# Tuning a minibinder against a bacterial YdhG-like protein

The target was a bacterial YdhG-like domain-containing protein.

Target sequence: MAKTDFKSVDEYQDTFQGEKKERLQAIRQTIREAAPDAEEVISYQIPAYKHFGFLIYYSAAKNHISLSYPYSAALLAEFKTELSKYKMSKSALQLPDKEPLPLDLIKRIVQYRMKENELAAASKPSKK

Starting binder sequence: SELEEARYRLRLAERNARNPEKRHLIISNLYELIEDLEDSEDPEAQEVVRQMRRIVRAIKRAQ

Folding the sequences together gives this model.
């Protein structure tokens, strides 16, 4: 049975080899640089990032890596042209293994998400 | 295998479905797996898809 009890993103990534591992490492580095204040965790046995709530997740699939969040309509509109090149499965932006990683797009999405969470945290105390 | 991984994820989703912090993770993961498996003619894959859809619906109702 494959390892199913990851304690860290390092452990998750160590189950991959070759180009897949290199792509996961590049995505991890890009997220950490774009979101230096975000907490890196394992949640639901998937690498995840937190900054005033969940920020973004990524996971490896058979032929792609997913960069996932229930992205807002505003975010999808902001990046519409660039996102049109990729398949979006509801909440998962699918980055095919056979195509170059769009690291600049990933960075800008993460930066946008950081601001969304910060704004939401600043504006919500009056609702409760 | 792909089916074995999907079954593992289904069990994990069931165990975590009531955790508000993990709902978005679970929904995102299950939608991808449903998409991977929904066109399979394997009856076991079809059953897993049905169970995943049930969990997604349950999570959405609880919100």

All structures and outcomes here are computed predictions, and none has been checked by experiment.

## Step 1: p.Ala13Met

Introduced into the starting binder, p.Ala13Met produced a large loss in predicted binding. Ala13, on the binder's first helix, had rested against target Tyr44. With methionine there, the binder could no longer be placed reliably on the target. A plausible reading is that the space beside the tyrosine suited a methyl group and little more. The starting design remained the current lead.

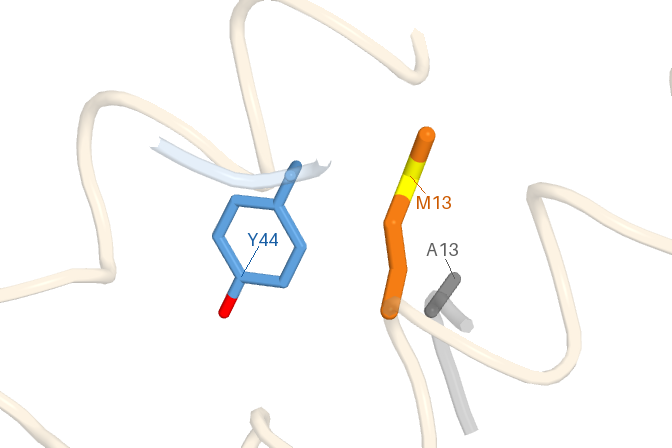
The p.Ala13Met mutation beside target Tyr44, with the old side chain in gray, the new one in orange and the target in blue. Here and below, any dashes link polar atoms that lie close in one sampled model; the description keeps to bonds found in a majority of the models.

## Step 2: p.Leu25Glu and p.Glu35Asp

The variant carrying p.Leu25Glu and p.Glu35Asp was predicted to bind more weakly than the current lead. On the binder's second helix, Leu25 had nestled against target Ser43, Tyr44 and Tyr57, while Glu35 had formed a salt bridge with target Lys87 and a hydrogen bond to target Ser89. The variant gave no trustworthy arrangement to inspect. Burying a charge among aromatic rings could have been costly, as could shortening the acid that reached the lysine. Neither mutation was kept.

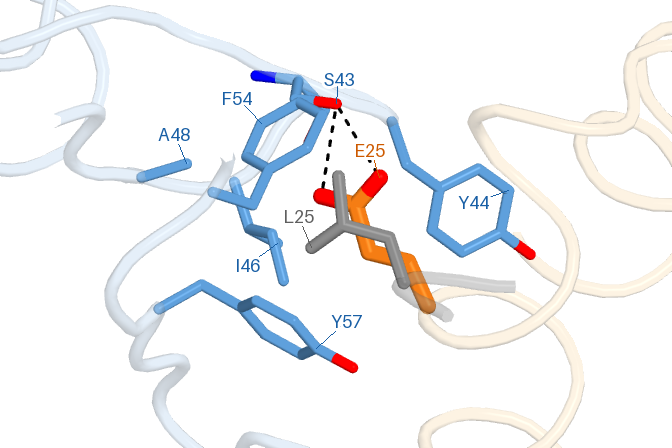
The p.Leu25Glu mutation among target Ser43, Tyr44, Ile46 and Tyr57.

## Step 3: p.Tyr8Ala, p.Lys22Leu and p.Lys60Glu

With p.Tyr8Ala, p.Lys22Leu and p.Lys60Glu made together, binding was expected to be better. Lys60, on the binder's third helix, had lacked a lasting partner, but glutamate there formed a salt bridge with target Lys90. Binder Ile27 also settled against that lysine.

Binder Ala8 gave up the tyrosine's packing and hydrogen bond at target Thr4, position 22 only grazed the target either way, and binder Arg9 stopped leaning on target Tyr44. The new charge pair was the most obvious explanation for the gain, though it was not tested alone. All three mutations entered the current lead.

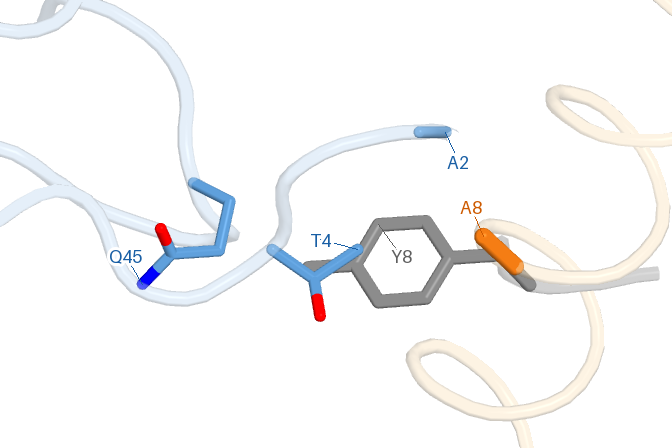
The p.Tyr8Ala mutation near target Ala2, Thr4 and Gln45.

## Step 4: p.Leu25Arg

The binder was changed by p.Leu25Arg, and predicted binding suffered. Leucine had sat against target Tyr44, Ile46 and Tyr57. Arginine kept those neighbours, reached target Phe54 and hydrogen-bonded to target Ser43, while binder Asn29 lost its hydrogen bond to target Tyr44. The added contacts probably could not repay the cost of moving a charged group out of water and into a hydrophobic patch. Leucine stayed.

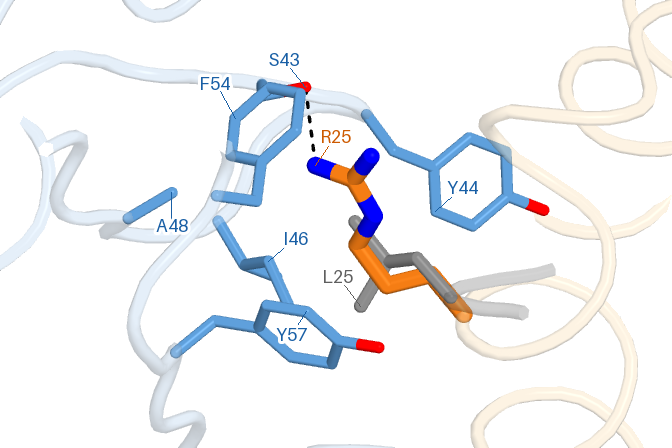
The p.Leu25Arg mutation with target Ser43, Tyr44, Ile46, Phe54 and Tyr57.

## Step 5: p.Arg9Ile

Placed in the current lead, p.Arg9Ile produced a loss in modelled binding. Binder Arg9 had hydrogen-bonded to the backbone of target Tyr44 and Gln45, whereas isoleucine merely brushed Tyr44. Loops often expose backbone carbonyls that a long hydrogen-bond donor can reach, and a short nonpolar side chain presumably left these unserved. The mutation was dropped.

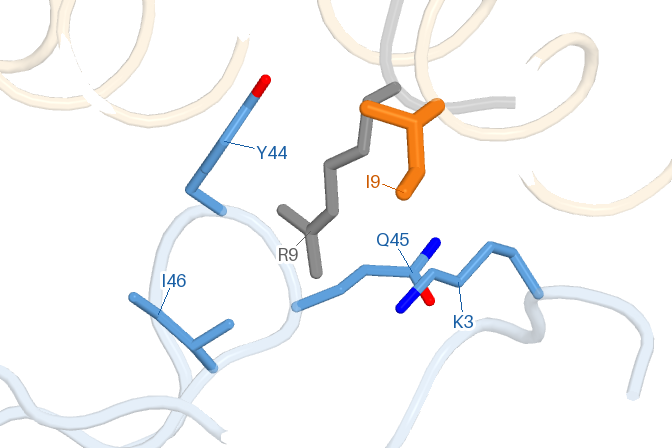
The p.Arg9Ile mutation beside target Tyr44, Gln45 and Ile46.

## Step 6: p.Leu12Arg

For the p.Leu12Arg variant, computed binding was far weaker than that of the current lead. Arginine lay against target Tyr44 and Gln45 just as leucine had, but its neighbours were disturbed. Binder Arg9 lost its hydrogen bonds to the backbone of that loop, and binder Asn29 lost its bond to target Tyr44. Another bulky positive residue, one helical turn from Arg9, may have pushed it out of place. Leu12 was retained.

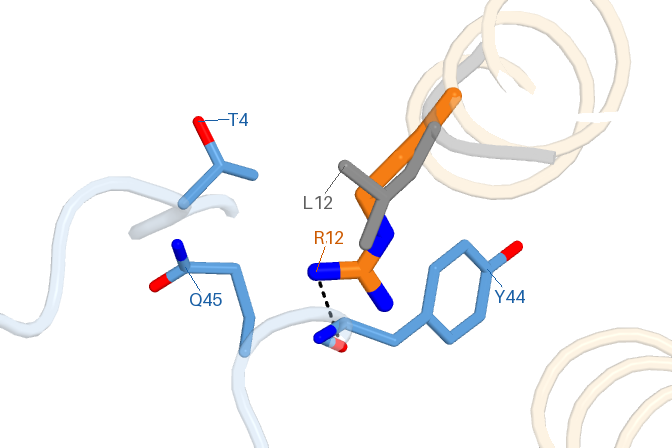
The p.Leu12Arg mutation near target Thr4, Tyr44 and Gln45.

## Step 7: p.Glu4Lys, p.Leu12Ala and p.Leu22Asn

With p.Glu4Lys, p.Leu12Ala and p.Leu22Asn in place, binding was expected to be poorer. Binder position 4 stayed at the fringe of the interface, and binder Asn22 gained a hydrogen bond to target Ser43. Binder Ala12 still met target Tyr44 but no longer reached Gln45. Thinner hydrophobic cover over that loop might have outweighed the new bond, although the three effects could not be separated. None was carried forward.

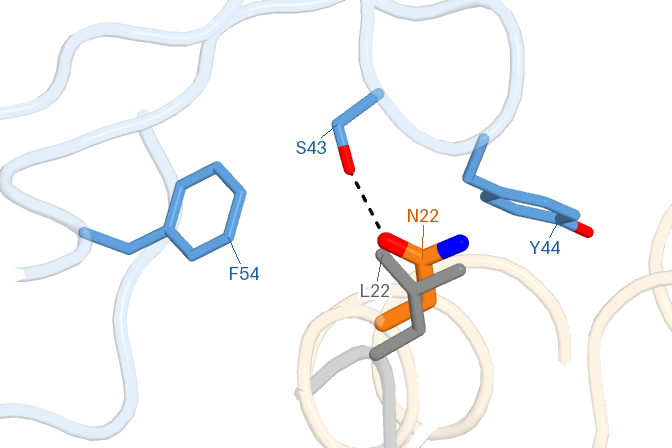
The p.Leu22Asn mutation with target Ser43, Tyr44 and Phe54.

## Step 8: p.Ala13Tyr and p.Glu32Val

The binder received p.Ala13Tyr and p.Glu32Val, and a severe drop in predicted binding followed. Binder Glu32 had hydrogen-bonded to His64, Ser66 and Gln94 on the target's strands. Valine replaced all that with a nonpolar contact to target Ala61.

Binder Tyr13 pressed against target Tyr44 and bonded to its backbone, but the whole binder shifted, and its Arg9, Leu12 and Ile26 each lost contacts with that loop. Crowding at position 13 and the lost polar network were both credible causes. The pair was discarded.

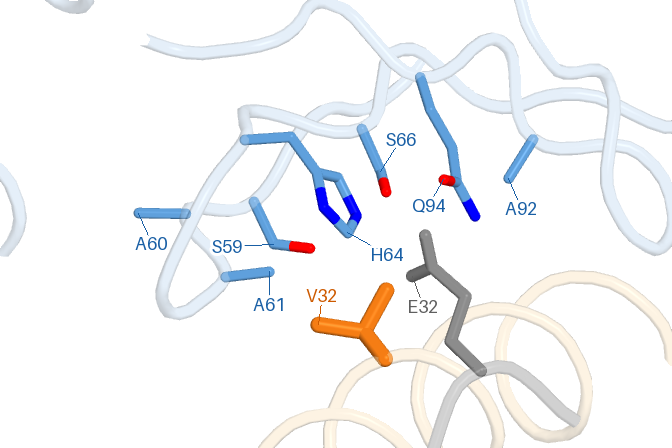
The p.Glu32Val mutation facing target Ala61, His64, Ser66 and Gln94.

## Step 9: p.Arg9Lys and p.Glu35Gly

Introduced together, p.Arg9Lys and p.Glu35Gly lowered predicted binding. Binder Lys9 still bonded to the backbone of target Tyr44 but missed Gln45, perhaps because an amine cannot span what arginine's broad guanidinium group can. Binder Gly35 gave up the salt bridge to target Lys87, and glycine also tends to destabilize helices. Either mutation could have contributed, and the current lead stood.

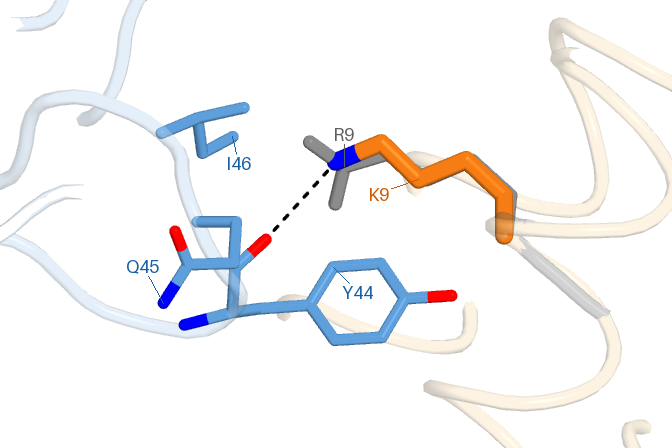
The p.Arg9Lys mutation alongside target Tyr44, Gln45 and Ile46.

## Step 10: p.Tyr31Ala

The p.Tyr31Ala variant had modelled binding on par with that of the current lead. Tyrosine and alanine both made contact with target Lys90, which suggested that the phenol ring added little there. With no advantage to the swap, the binder kept Tyr31.

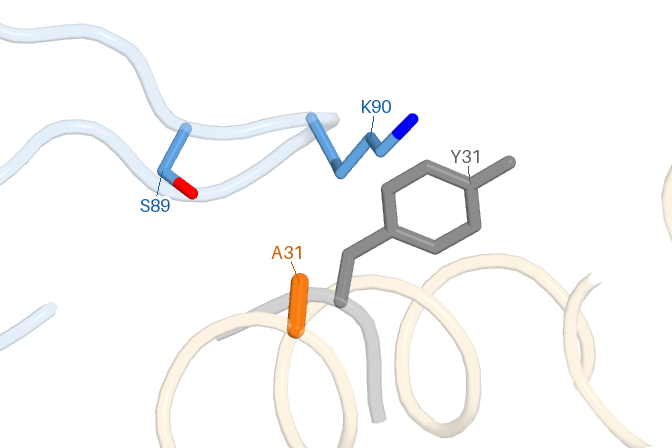
The p.Tyr31Ala mutation next to target Ser89 and Lys90.

## Step 11: p.Leu12Tyr, p.Ser28Ile and p.Tyr31Gln

Once p.Leu12Tyr, p.Ser28Ile and p.Tyr31Gln were made, the prediction was for poorer binding. Binder position 28 traded target Ser91 for Ser68 and Ala92, binder Gln31 stayed against target Lys90, and binder His24 gained hydrogen bonds to target Tyr57 and the Lys90 backbone.

However, binder Tyr12 lost touch with target Gln45, and binder Arg9 and Asn29 lost their hydrogen bonds to that loop. The resemblance to step 6 hinted that a large residue at position 12 upset its neighbours. The set was not kept.

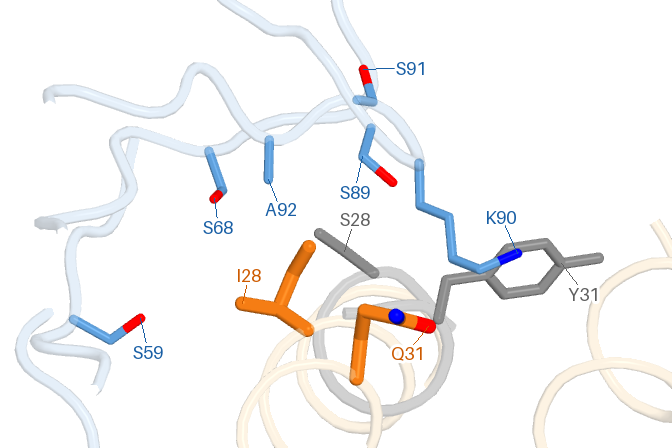
The p.Ser28Ile and p.Tyr31Gln mutations with target Ser68, Lys90, Ser91 and Ala92.

## Step 12: p.Glu32Asp

The binder was altered by p.Glu32Asp, and predicted binding improved. The shorter acid kept the hydrogen bonds to target His64 and Ser66, let go of Gln94 and tucked against Ala61. Binder Asp36 gained a hydrogen bond to the backbone of target Lys62, while binder Asn29 exchanged its bond to target Tyr44 for contact with Ile46.

Removing a methylene may have let the second helix seat more snugly. The result also suggested that losing the Asn29 bond was not enough to explain earlier setbacks. This variant became the current lead.

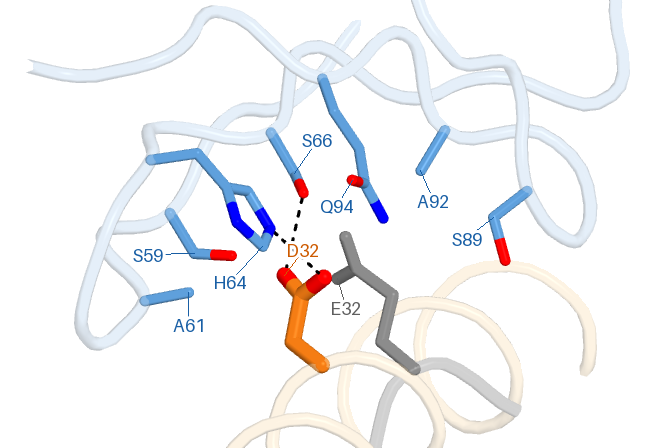
The p.Glu32Asp mutation among target Ala61, His64, Ser66 and Gln94.

## Step 13: p.Glu21Lys

Added to the current lead, p.Glu21Lys produced no net change in computed binding. Glutamate had leaned on target Phe54, which lysine only skimmed. Elsewhere, binder Glu2 met target Lys62, and the backbone of binder Ala13 bonded to target Tyr44. Tolerance of a full charge reversal implied that position 21 carried little weight. The mutation was not adopted.

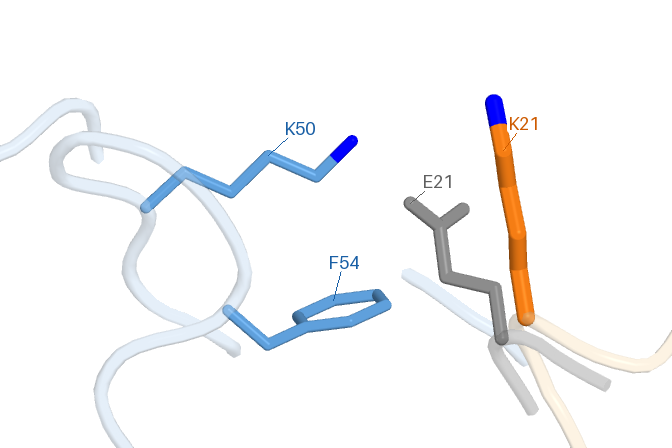
The p.Glu21Lys mutation near target Lys50 and Phe54.

## Step 14: p.Glu35Tyr and p.Glu60Lys

The variant with p.Glu35Tyr and p.Glu60Lys was predicted to bind far more weakly than the current lead. Binder Tyr35 lost the salt bridge to target Lys87 and the hydrogen bond to target Gln94, making only glancing contacts in return. Binder Lys60 put a positive charge beside target Lys90, turning an attractive pair into a repulsive one. Together, these changes suggested that this lysine-bearing loop favored acidic partners. Both glutamates stayed.

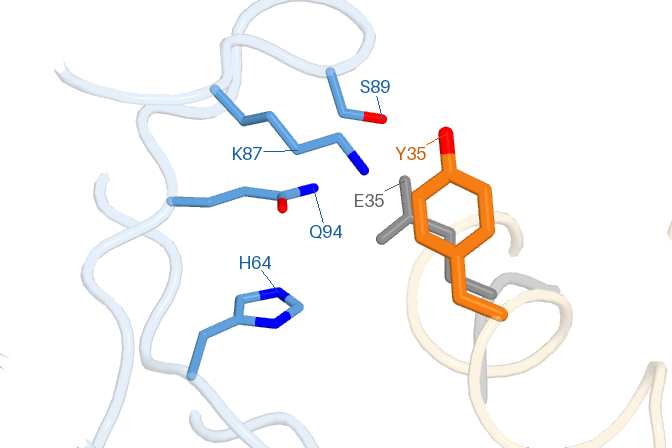
The p.Glu35Tyr mutation with target His64, Lys87, Ser89 and Gln94.

## Step 15: p.Asp36Glu

With p.Asp36Glu, binding was expected to be comparable. Either acid lay against target Lys62 and hydrogen-bonded to its backbone, so this loop contact seemed less sensitive to side-chain length than the site around binder position 32. The current lead kept Asp36.

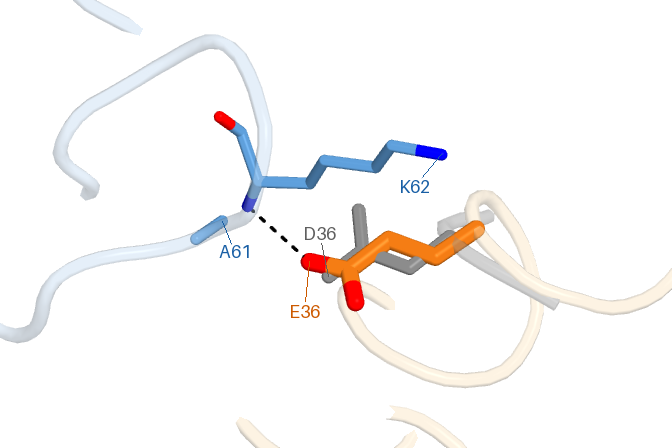
The p.Asp36Glu mutation beside target Ala61 and Lys62.

## Step 16: p.Ala13Trp, p.Glu21Ala and p.Ser28Leu

The binder took on p.Ala13Trp, p.Glu21Ala and p.Ser28Leu, and modelled binding fell sharply. Beforehand, binder Ala13 had just reached target Tyr44, binder Glu21 had rested on target Phe54, and binder Ser28 had hydrogen-bonded to target Ser68. The new complex was too uncertain for its contacts to be read. Tryptophan was the chief suspect, since methionine alone at that position had caused a similar collapse. All three mutations were dropped.

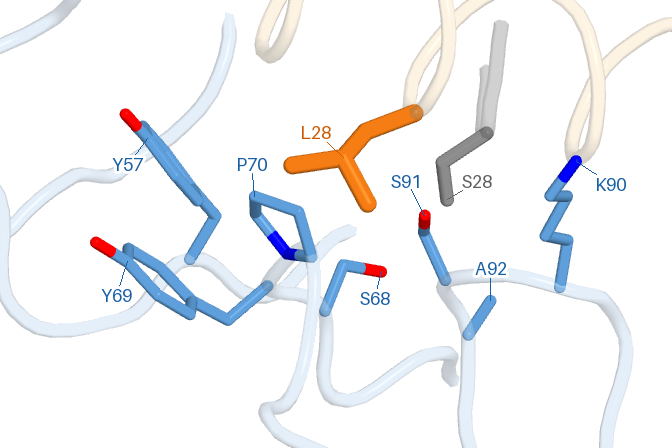
The p.Ser28Leu mutation amid target Tyr57, Ser68, Lys90, Ser91 and Ala92.

## Step 17: p.Leu25Ile and p.Tyr31Trp

Brought into the current lead, p.Leu25Ile and p.Tyr31Trp produced a gain in predicted binding. Binder Ile25 left target Ser43 but held the hydrophobic contacts with target Tyr44, Ile46 and Tyr57. Binder Trp31 lay along target Lys90 and added a hydrogen bond to target Ser89. Further bonds joined binder Ser28 to the backbone of target Lys90, and the backbone of binder Ala13 to target Tyr44.

An indole offers both a broad face for a lysine and a donor for a serine, while isoleucine may have fitted its patch more neatly. Neither could take sole credit, and both were carried forward.

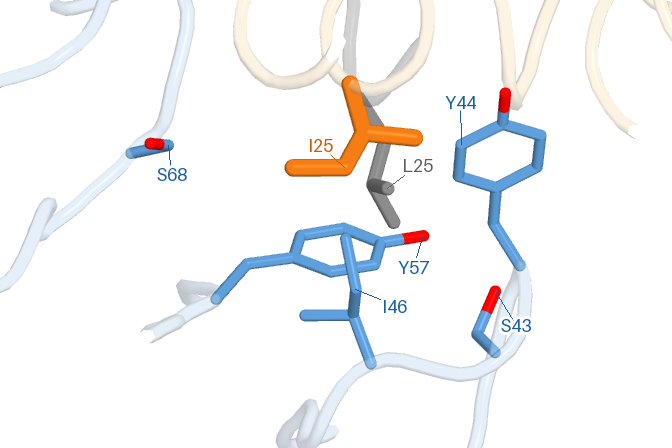
The p.Leu25Ile mutation against target Ser43, Tyr44, Ile46 and Tyr57.

## Step 18: p.Asp32Phe

For the p.Asp32Phe variant, predicted binding was much weaker than that of the current lead. The ring touched target Ala61, His64 and Gln94 but could not replace aspartate's hydrogen bonds to target His64 and Ser66. Binder Glu35 and Asp36 also lost their bonds to target Gln94 and the Lys62 backbone, respectively. Covering polar groups without satisfying them was the likely penalty, and Asp32 stayed.

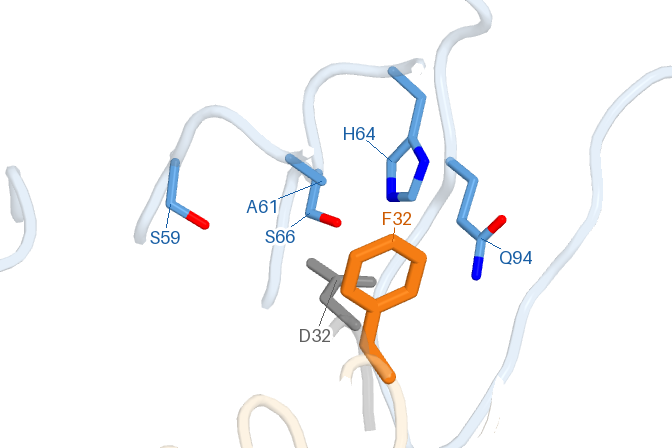
The p.Asp32Phe mutation facing target Ala61, His64, Ser66 and Gln94.

## Step 19: p.Ser28Gln

With p.Ser28Gln made, binding was expected to be about the same. Serine had bonded to the backbone of target Lys90, whereas glutamine bonded to target Ser89 and the backbone of Ser91 and Ala92. Binder Trp31 meanwhile lost its own bond to Ser89, so the gains and losses may simply have cancelled. The mutation was left out.

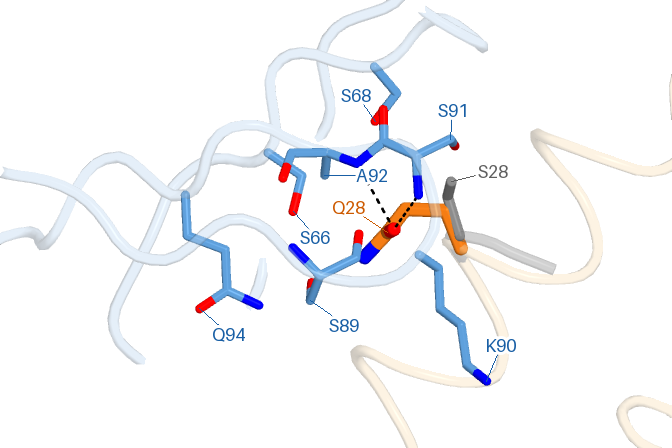
The p.Ser28Gln mutation with target Ser89, Lys90, Ser91 and Ala92.

## The final design

The best design came from step 17 and was predicted to bind far better than the starting binder, with a confidently modelled interface. It carried p.Tyr8Ala, p.Lys22Leu, p.Leu25Ile, p.Tyr31Trp, p.Glu32Asp and p.Lys60Glu.

Final binder sequence: SELEEARARLRLAERNARNPELRHIIISNLWDLIEDLEDSEDPEAQEVVRQMRRIVRAIERAQ

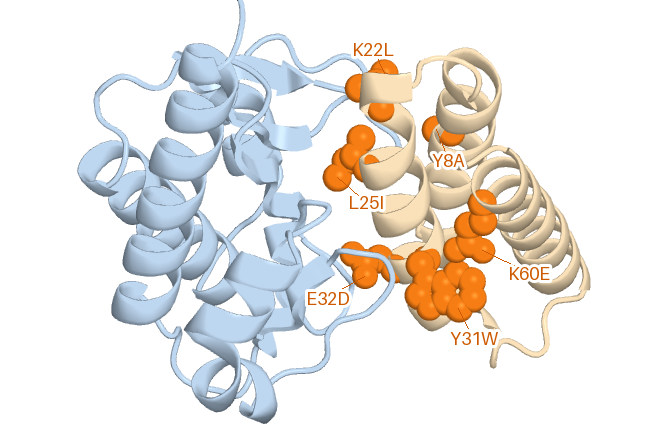
The whole final complex, with the target in pale blue, the binder in pale orange and side chains that differ from the start as orange spheres.

## What this target wants from a binder

Around target Tyr44 and Gln45, the predictions favored a close fit: arginine at binder position 9 to bond to the loop backbone, leucine at 12 to cover the loop, and a small alanine at 13. The adjoining patch of target Tyr44, Ile46 and Tyr57 suited leucine or isoleucine at binder position 25.

Elsewhere, the predictions favored well-placed acids. Aspartate at binder position 32 served target His64 and Ser66 better than glutamate did. Glutamates at binder positions 35 and 60 paired with target Lys87 and Lys90, although their value was only seen in combined mutations. The same caveat applied to tryptophan at binder position 31, beside target Ser89 and Lys90. Binder positions 21, 28 and 36 each tolerated another polar residue.

The models argued against bulk at binder position 13, charge at 12 or 25, nonpolar side chains at 9 or 32, and a positive residue facing target Lys90. Extra contacts alone did not reliably improve predicted binding, which was best served by side chains matching both the space and the polarity of their part of the target.